The target is a thioesterase from Rhodobacterales.

Target sequence: MADPTRPFPQPRSPMPERSDQPSPLPFLTHEALRFRDMDPLGHINNSVYATLLEQNRVAFQCEPGGFREAQGQTAVLATLTIDFLREMRWPGTVEVSLGISRIGRSSFDFQQQIVLDGQLIARGRCTQVLIDEGLRSAVPLSEEQKQMLTRWMIDAE

Starting minibinder sequence: MKLELLSVYKYEDDPEDNAYLRFESEDGNKLGVQITFRPNGSRAIDYRFEDEDGEFDAPDITAKDGFDALNEYKDEIEEKIKKLQ

This is the structural model for those sequences.
Amino acid sequence: MADPTRPFPQPRSPMPERSDQPSPLPFLTHEALRFRDMDPLGHINNSVYATLLEQNRVAFQCEPGGFREAQGQTAVLATLTIDFLREMRWPGTVEVSLGISRIGRSSFDFQQQIVLDGQLIARGRCTQVLIDEGLRSAVPLSEEQKQMLTRWMIDAE
Amino acid sequence: MKLELLSVYKYEDDPEDNAYLRFESEDGNKLGVQITFRPNGSRAIDYRFEDEDGEFDAPDITAKDGFDALNEYKDEIEEKIKKLQ
Repeated sequence: MADPTRPFPQPRSPMPERSDQPSPLPFLTHEALRFRDMDPLGHINNSVYATLLEQNRVAFQCEPGGFREAQGQTAVLATLTIDFLREMRWPGTVEVSLGISRIGRSSFDFQQQIVLDGQLIARGRCTQVLIDEGLRSAVPLSEEQKQMLTRWMIDAE
Repeated sequence: MKLELLSVYKYEDDPEDNAYLRFESEDGNKLGVQITFRPNGSRAIDYRFEDEDGEFDAPDITAKDGFDALNEYKDEIEEKIKKLQ
């Protein structure tokens, strides 16, 4: 039963104010921007930023030695925060990087960055939850899964 | 997935410039969106899911669904935010 006194979604702490310089994150992918992703004002549509971050997370799960879901499990996105720092224009190839900032019982947090031509474009933070596909409920991470995530741990600032 | 905008509001005593949006799908899935506006012109967008007991559920809503909804309701959201200032 819904609790009407429950506060509207609790804000996550905003990312700390810091320089425009990218921070090193251990997992890196590259992706070319597409002309069709530009809006009529000549800038890459903001929804593409979320797509680029998602593609990077998917690549992370395909990385040899990276996080693997057991059969019948899937990781779903519970929260996503995007700091939009700079606009982008086609053409170009972005660098998207990722590190793990928290490992919980059934969840883990990514920190991500989008960089174009050495400039920090956006920062991402999200929480994923491991679920049983059939039951659609959270399941604990195995010790092996935690070890895989630990390889990619960063200092969360 | 199609999401409908239910509300836009700001807390009066918020130490940051936040706007809070609520969306709901036909299936009753809920999406909370928080937009943080910063003095330097940057902003953050938080997507959050809660069930009626405040525990995480495994929602079918994607980040793309959320951004599509923000784009669809852009003018209404901006108008409502102006009225709250």

All structures and binding effects described here are computed, and none has been measured.

## Mutant 1: F56L

F56L shrinks a binder loop residue that rests against target Ala78 and Val129. Predicted binding is essentially unchanged, and the starting design remains the incumbent. The mutant cannot be placed reliably, but the aromatic ring appears dispensable.

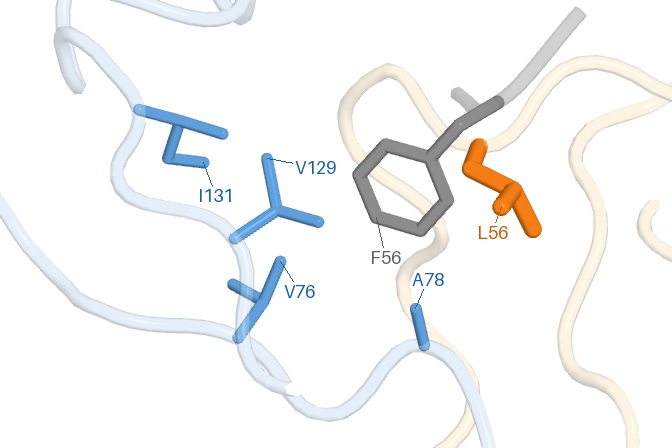
F56L near target Val76, Ala78, Val129 and Ile131, with the old side chain gray, the new one orange and target residues blue. These views use one predicted model apiece and draw its polar contacts as dashes; the description keeps to bonds found in a majority of the models.

## Mutant 2: I45S, E52L, F67Y

Binder Ile45, on strand 4, pairs its backbone with target Ile82 and touches Phe84. Binder Phe67, on the helix, meets target Ser47, Ala50, Ile82 and Phe84, while binder Glu52 has no lasting contact. The mutant ranks lower. Its placement is uncertain; hydroxyls may suit this hydrophobic patch poorly, but no mutation can be singled out.

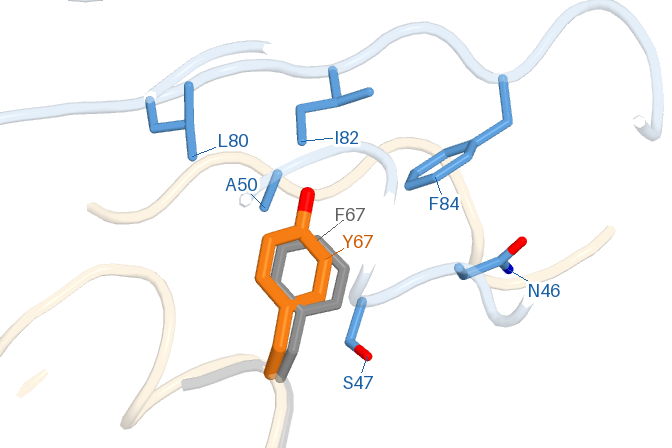
F67Y laid onto the incumbent's pose, near target Ser47, Ala50, Ile82 and Phe84.

## Mutant 3: Q34E, I45L, A58V

Binder Gln34 grazes target Pro9 through Arg12, binder Ile45 lies against target Phe84, and binder Ala58 just reaches target Arg136. Predicted affinity decreases. With no dependable model of the complex, altered packing at binder position 45 is only one possible cause.

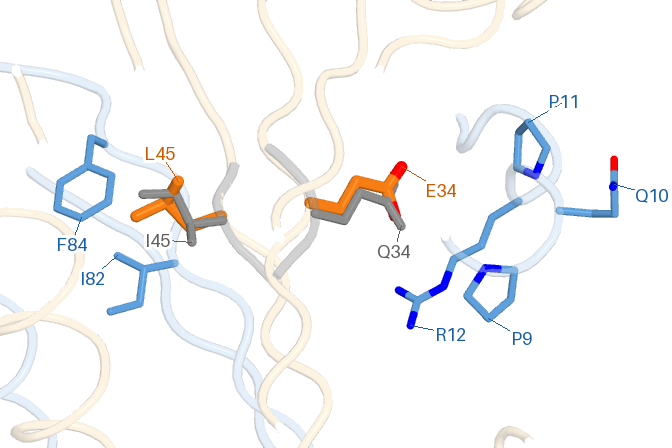
I45L and Q34E with target Pro9 through Arg12, Ile82 and Phe84.

## Mutant 4: S42Y

S42Y enlarges a strand 4 residue that only brushes target Phe84 and Leu85. The mutation is predicted to be damaging. The new contacts are unresolved, though a bulky ring might crowd the end of the paired strands.

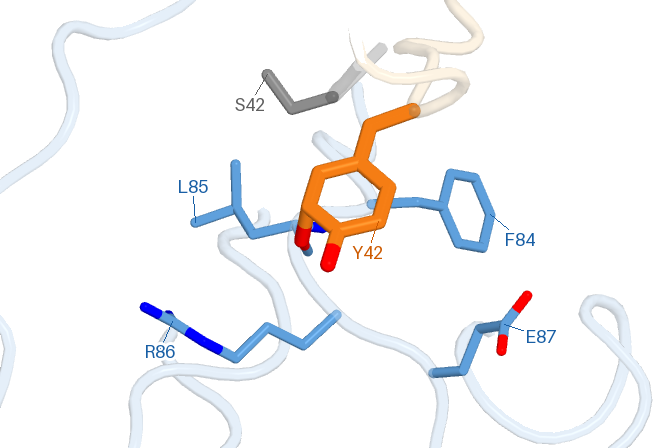
S42Y beside target Phe84 through Glu87.

## Mutant 5: Y20L

Binder Tyr20, on strand 2, leans on target Phe8. Leucine is predicted to be tolerated, but is not kept. It touches target Pro11 instead. Binder Arg38 gains a hydrogen bond to the target's Met15 backbone as binder Tyr11 loses one to the target's Phe8 backbone, so the changes may cancel.

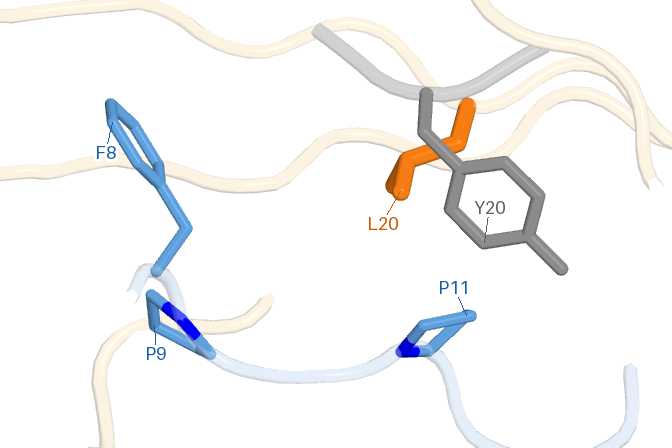
Y20L with target Phe8, Pro9 and Pro11.

## Mutant 6: R48D

R48D reverses the charge of a strand 4 residue that contacts target Pro9, Pro11 and the like-charged Arg12, and hydrogen-bonds to the Gln10 backbone. The mutant ranks level with the incumbent, which stays. No reliable arrangement emerges, but relief of repulsion could offset lost packing.

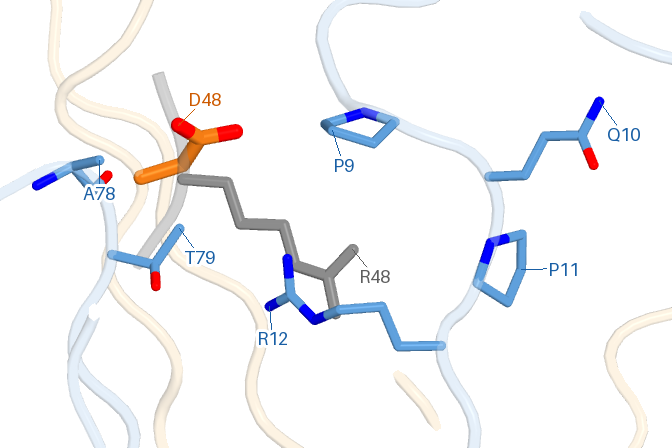
R48D near target Pro9 through Arg12, Ala78 and Thr79.

## Mutant 7: A58V

Binder Ala58 sits in a loop, in marginal contact with target Arg136. Valine leaves predicted binding about the same and is not retained. It packs against target Ile131 and Arg136, a gain perhaps balanced by binder Arg48 losing its hydrogen bond to target Gln10.

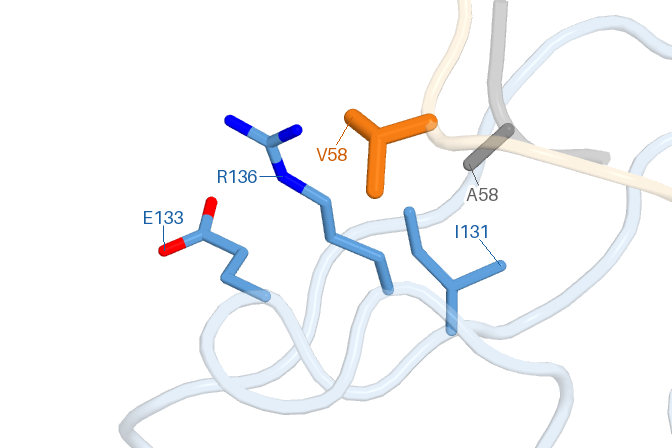
A58V with target Ile131, Glu133 and Arg136.

## Mutant 8: D46T

Binder Asp46, midway along strand 4, touches and hydrogen-bonds to target Thr81. With threonine, predicted affinity increases greatly, and this mutant becomes the incumbent. Both interactions persist; binder Phe56 now reaches target Ile131, while binder Arg48 loses its hydrogen bond to target Gln10. These contacts hardly explain so large a gain. Threonine, being β-branched, favors strands far more than aspartate does and probably steadies the edge that pairs with the target.

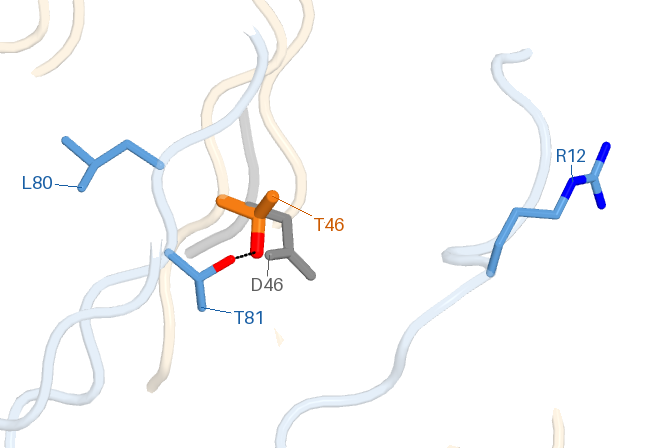
D46T with target Arg12, Leu80 and Thr81.

## Mutant 9: E55D

E55D shortens a binder loop residue that skims target Arg136. Predicted binding is unchanged, so the incumbent stands. The aspartate has no consistent partner, and binder Arg22 leaves target Phe8, suggesting that neither contact matters much.

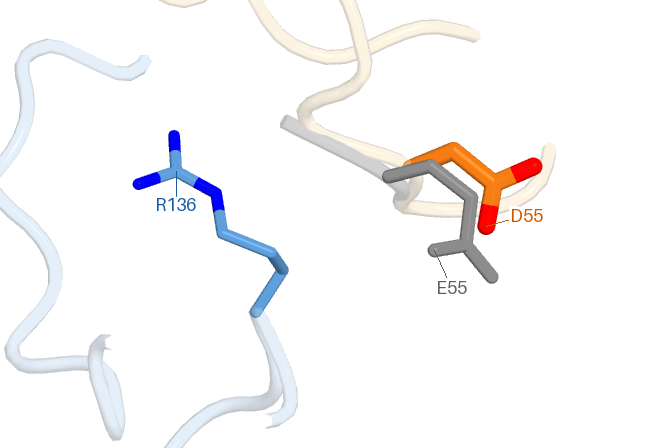
E55D near target Arg136.

## Mutant 10: S7Y, A44N, E52V

Binder Ser7 has no regular partner, binder Ala44 sits against target Asp83, and binder Glu52 grazes target Arg6 and Phe8. Together the mutations reduce predicted binding. The tyrosine hydrogen-bonds to the target's Arg6 backbone, but the asparagine only brushes target Thr81 through Asp83, as the valine does Pro7. Binder Phe56 loses a backbone hydrogen bond to target Arg136, and binder Phe67 loses target Asn46. Asparagine may fit the paired strand poorly, though its effect is not isolated.

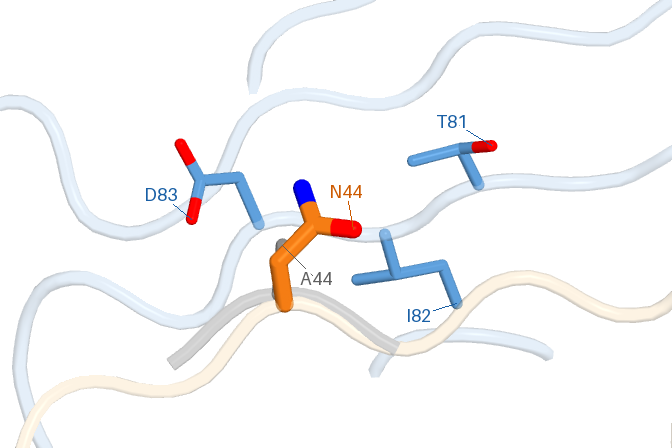
A44N opposite target Thr81, Ile82 and Asp83.

## Mutant 11: R43A

Binder Arg43, on strand 4, shares a backbone hydrogen bond with target Phe84. The alanine mutant ranks lower. That bond survives, so the contacts offer no explanation; the side chain's length or charge may help indirectly.

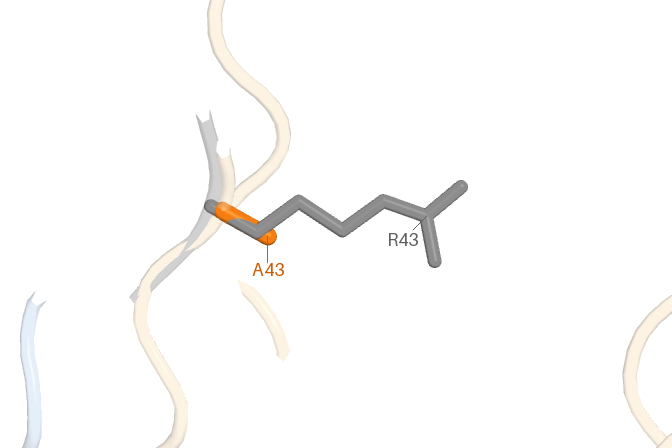
R43A, with no target residue close enough to draw.

## Mutant 12: Y47F

Y47F removes the hydroxyl from a strand 4 residue whose backbone pairs with target Leu80. Predicted binding is greatly improved, and the mutation joins D46T in the incumbent. The pairing holds, binder Arg48 gains contact with target Phe8, and binder Phe67 loses target Ala50. The cause is not evident from these shifts, but a fully nonpolar ring may settle better and help seat the strand.

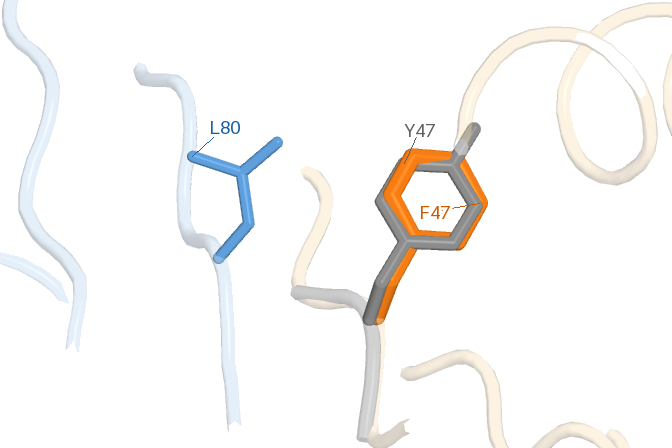
Y47F beside target Leu80.

## Mutant 13: R43K

R43K keeps a positive charge where the binder's backbone bonds to target Phe84. It is predicted to be neutral and is not carried forward. The bond remains, as it does with alanine, so the difference between those two replacements points to a preference for length or positive charge.

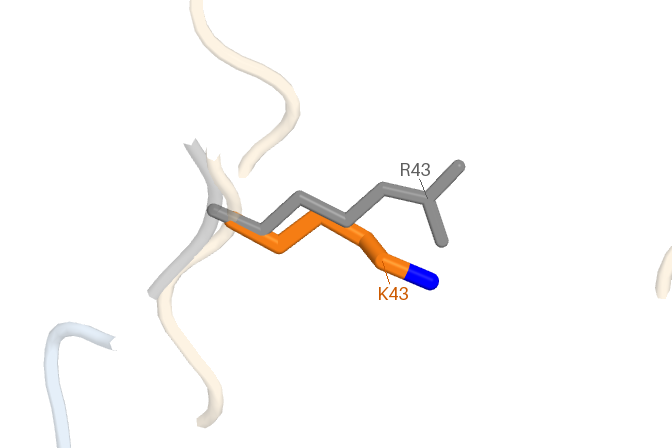
R43K, with no target residue within drawing range.

## Mutant 14: S7E, E52R, F56L

In the incumbent, binder Ser7 lacks a stable contact and binder Glu52 touches target Ala2. Binder Phe56 covers target Val76, Ala78 and Val129, and its backbone bonds to target Arg136. The mutant ranks higher, and all three mutations are kept.

Binder Glu7 forms a salt bridge with target Arg6, the new arginine has no steady partner, and the leucine retains only target Ala78. Binder Tyr9, Tyr11 and Pro15 gain contacts with target Arg6, Pro11 and Pro14, respectively. Since F56L alone is neutral in the starting design, a better hold on the target's N-terminal loop is a plausible reason, though the credit belongs to the set.

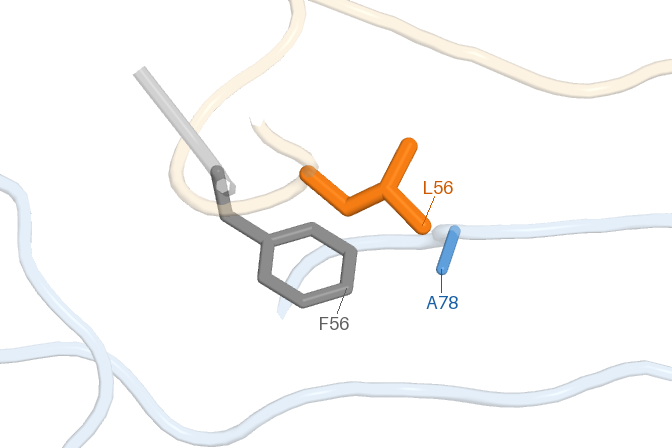
F56L near target Ala78, with the old binder laid onto the new pose.

## Mutant 15: E16M, I45M, L56W

Binder Glu16, Ile45 and Leu56 touch target Pro14, Phe84 and Ala78, respectively. This combination is predicted to be damaging. Each replacement keeps its partner, while binder Tyr11 gains a hydrogen bond to target Arg6 and binder Arg48 loses packing against target Pro7. The contacts explain little, although losing β-branching at binder position 45 could contribute.

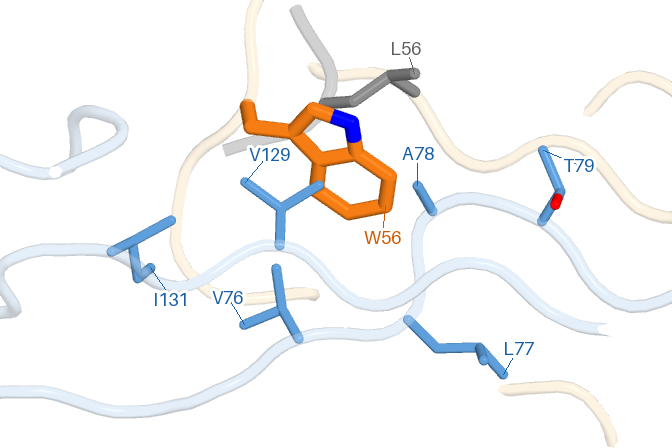
L56W near target Val76 through Thr79, Val129 and Ile131.

## Mutant 16: Q34E, I45L, A63K

Binder Gln34 and Ile45 lie against target Phe8 and Phe84, respectively, and Ala63 on the binder's helix just reaches target Ala50 and Leu80. Predicted affinity decreases sharply. The leucine keeps the old contacts, and the glutamate and lysine form salt bridges with target Arg12 and Glu54. However, the lysine also presses on target Ala50 and Leu80 and approaches the like-charged Arg57, while binder Phe67 loses target Ile82. It may be wedging the helix away, but Q34E and I45L also occur in the lower-ranked mutant 3 and may share the blame.

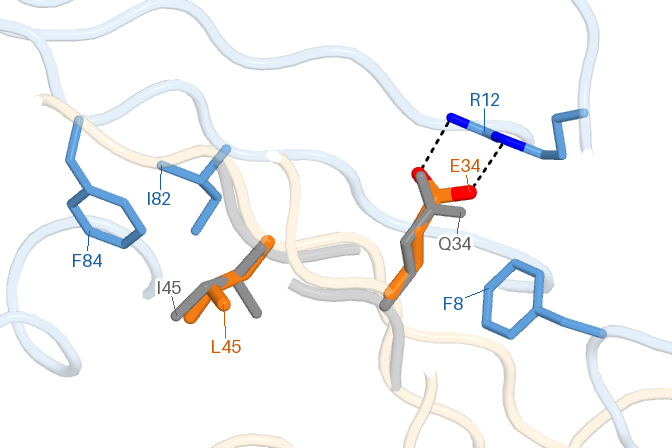
I45L and Q34E with target Phe8, Arg12, Ile82 and Phe84.

## Mutant 17: R48W

Binder Arg48 now lies along target Pro7, Phe8 and Thr79, hydrogen-bonding to the Pro7 backbone. Predicted binding is reduced with tryptophan. The ring meets target Phe8, Arg12 and Thr79 without that bond. Binder Tyr20 shifts from target Phe8 to Pro11, and binder Gln34 and Pro15 lose target Phe8 and Pro14, suggesting that the bulk displaces the target's loop.

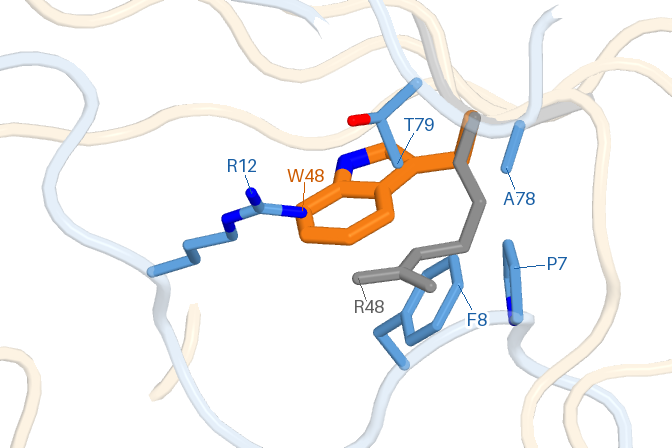
R48W with target Pro7, Phe8, Arg12 and Thr79.

## Mutant 18: F67T

Binder Phe67 spans target Asn46, Ser47, Ile82 and Phe84. The threonine mutant ranks below the incumbent. Of those partners only Ser47 remains, and binder Tyr11, Thr46 and Arg48 each lose an interaction with the target's N-terminal loop. A new hydrogen bond from binder Asn71 to target Asn45 apparently cannot replace the ring's hydrophobic packing.

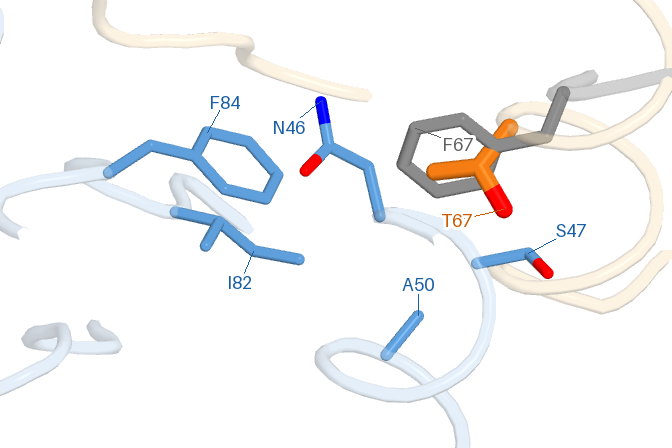
F67T near target Asn46, Ser47, Ile82 and Phe84.

## The final design and the target's preferences

The best design is mutant 14, which carries S7E, D46T, Y47F, E52R and F56L. It ranks far above the start, and its interface is modelled with confidence.

Final sequence: MKLELLEVYKYEDDPEDNAYLRFESEDGNKLGVQITFRPNGSRAITFRFEDRDGELDAPDITAKDGFDALNEYKDEIEEKIKKLQ

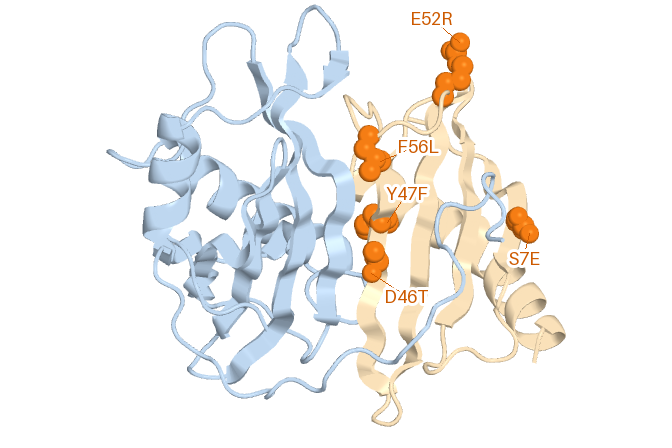
The final complex, with the target pale blue, the binder pale orange and side chains that differ from the start as orange spheres.

The predictions favor a binder strand that pairs through positions 43, 45, 47 and 49 with the backbone of target Phe84, Ile82, Leu80 and Ala78. The largest predicted gains come from modest changes on this strand, threonine at 46 and phenylalanine at 47. Binder position 43 does better with arginine or lysine than with alanine. Binder Ala44 and Ile45 are worth keeping, although their replacements appear only in combinations.

Beside the strand, the models favor phenylalanine at binder position 67, covering target Ile82 and Phe84, while leucine suffices at binder position 56. Binder Glu7, Tyr9, Tyr11 and Arg48 hold the target's N-terminal loop, with the acidic side chain facing target Arg6.

The predictions argue against large aromatics at binder positions 42 and 48, a small polar residue at 67 and, less certainly, a long positive side chain at 63. Added salt bridges or hydrogen bonds do not ensure better predicted binding when existing packing is lost.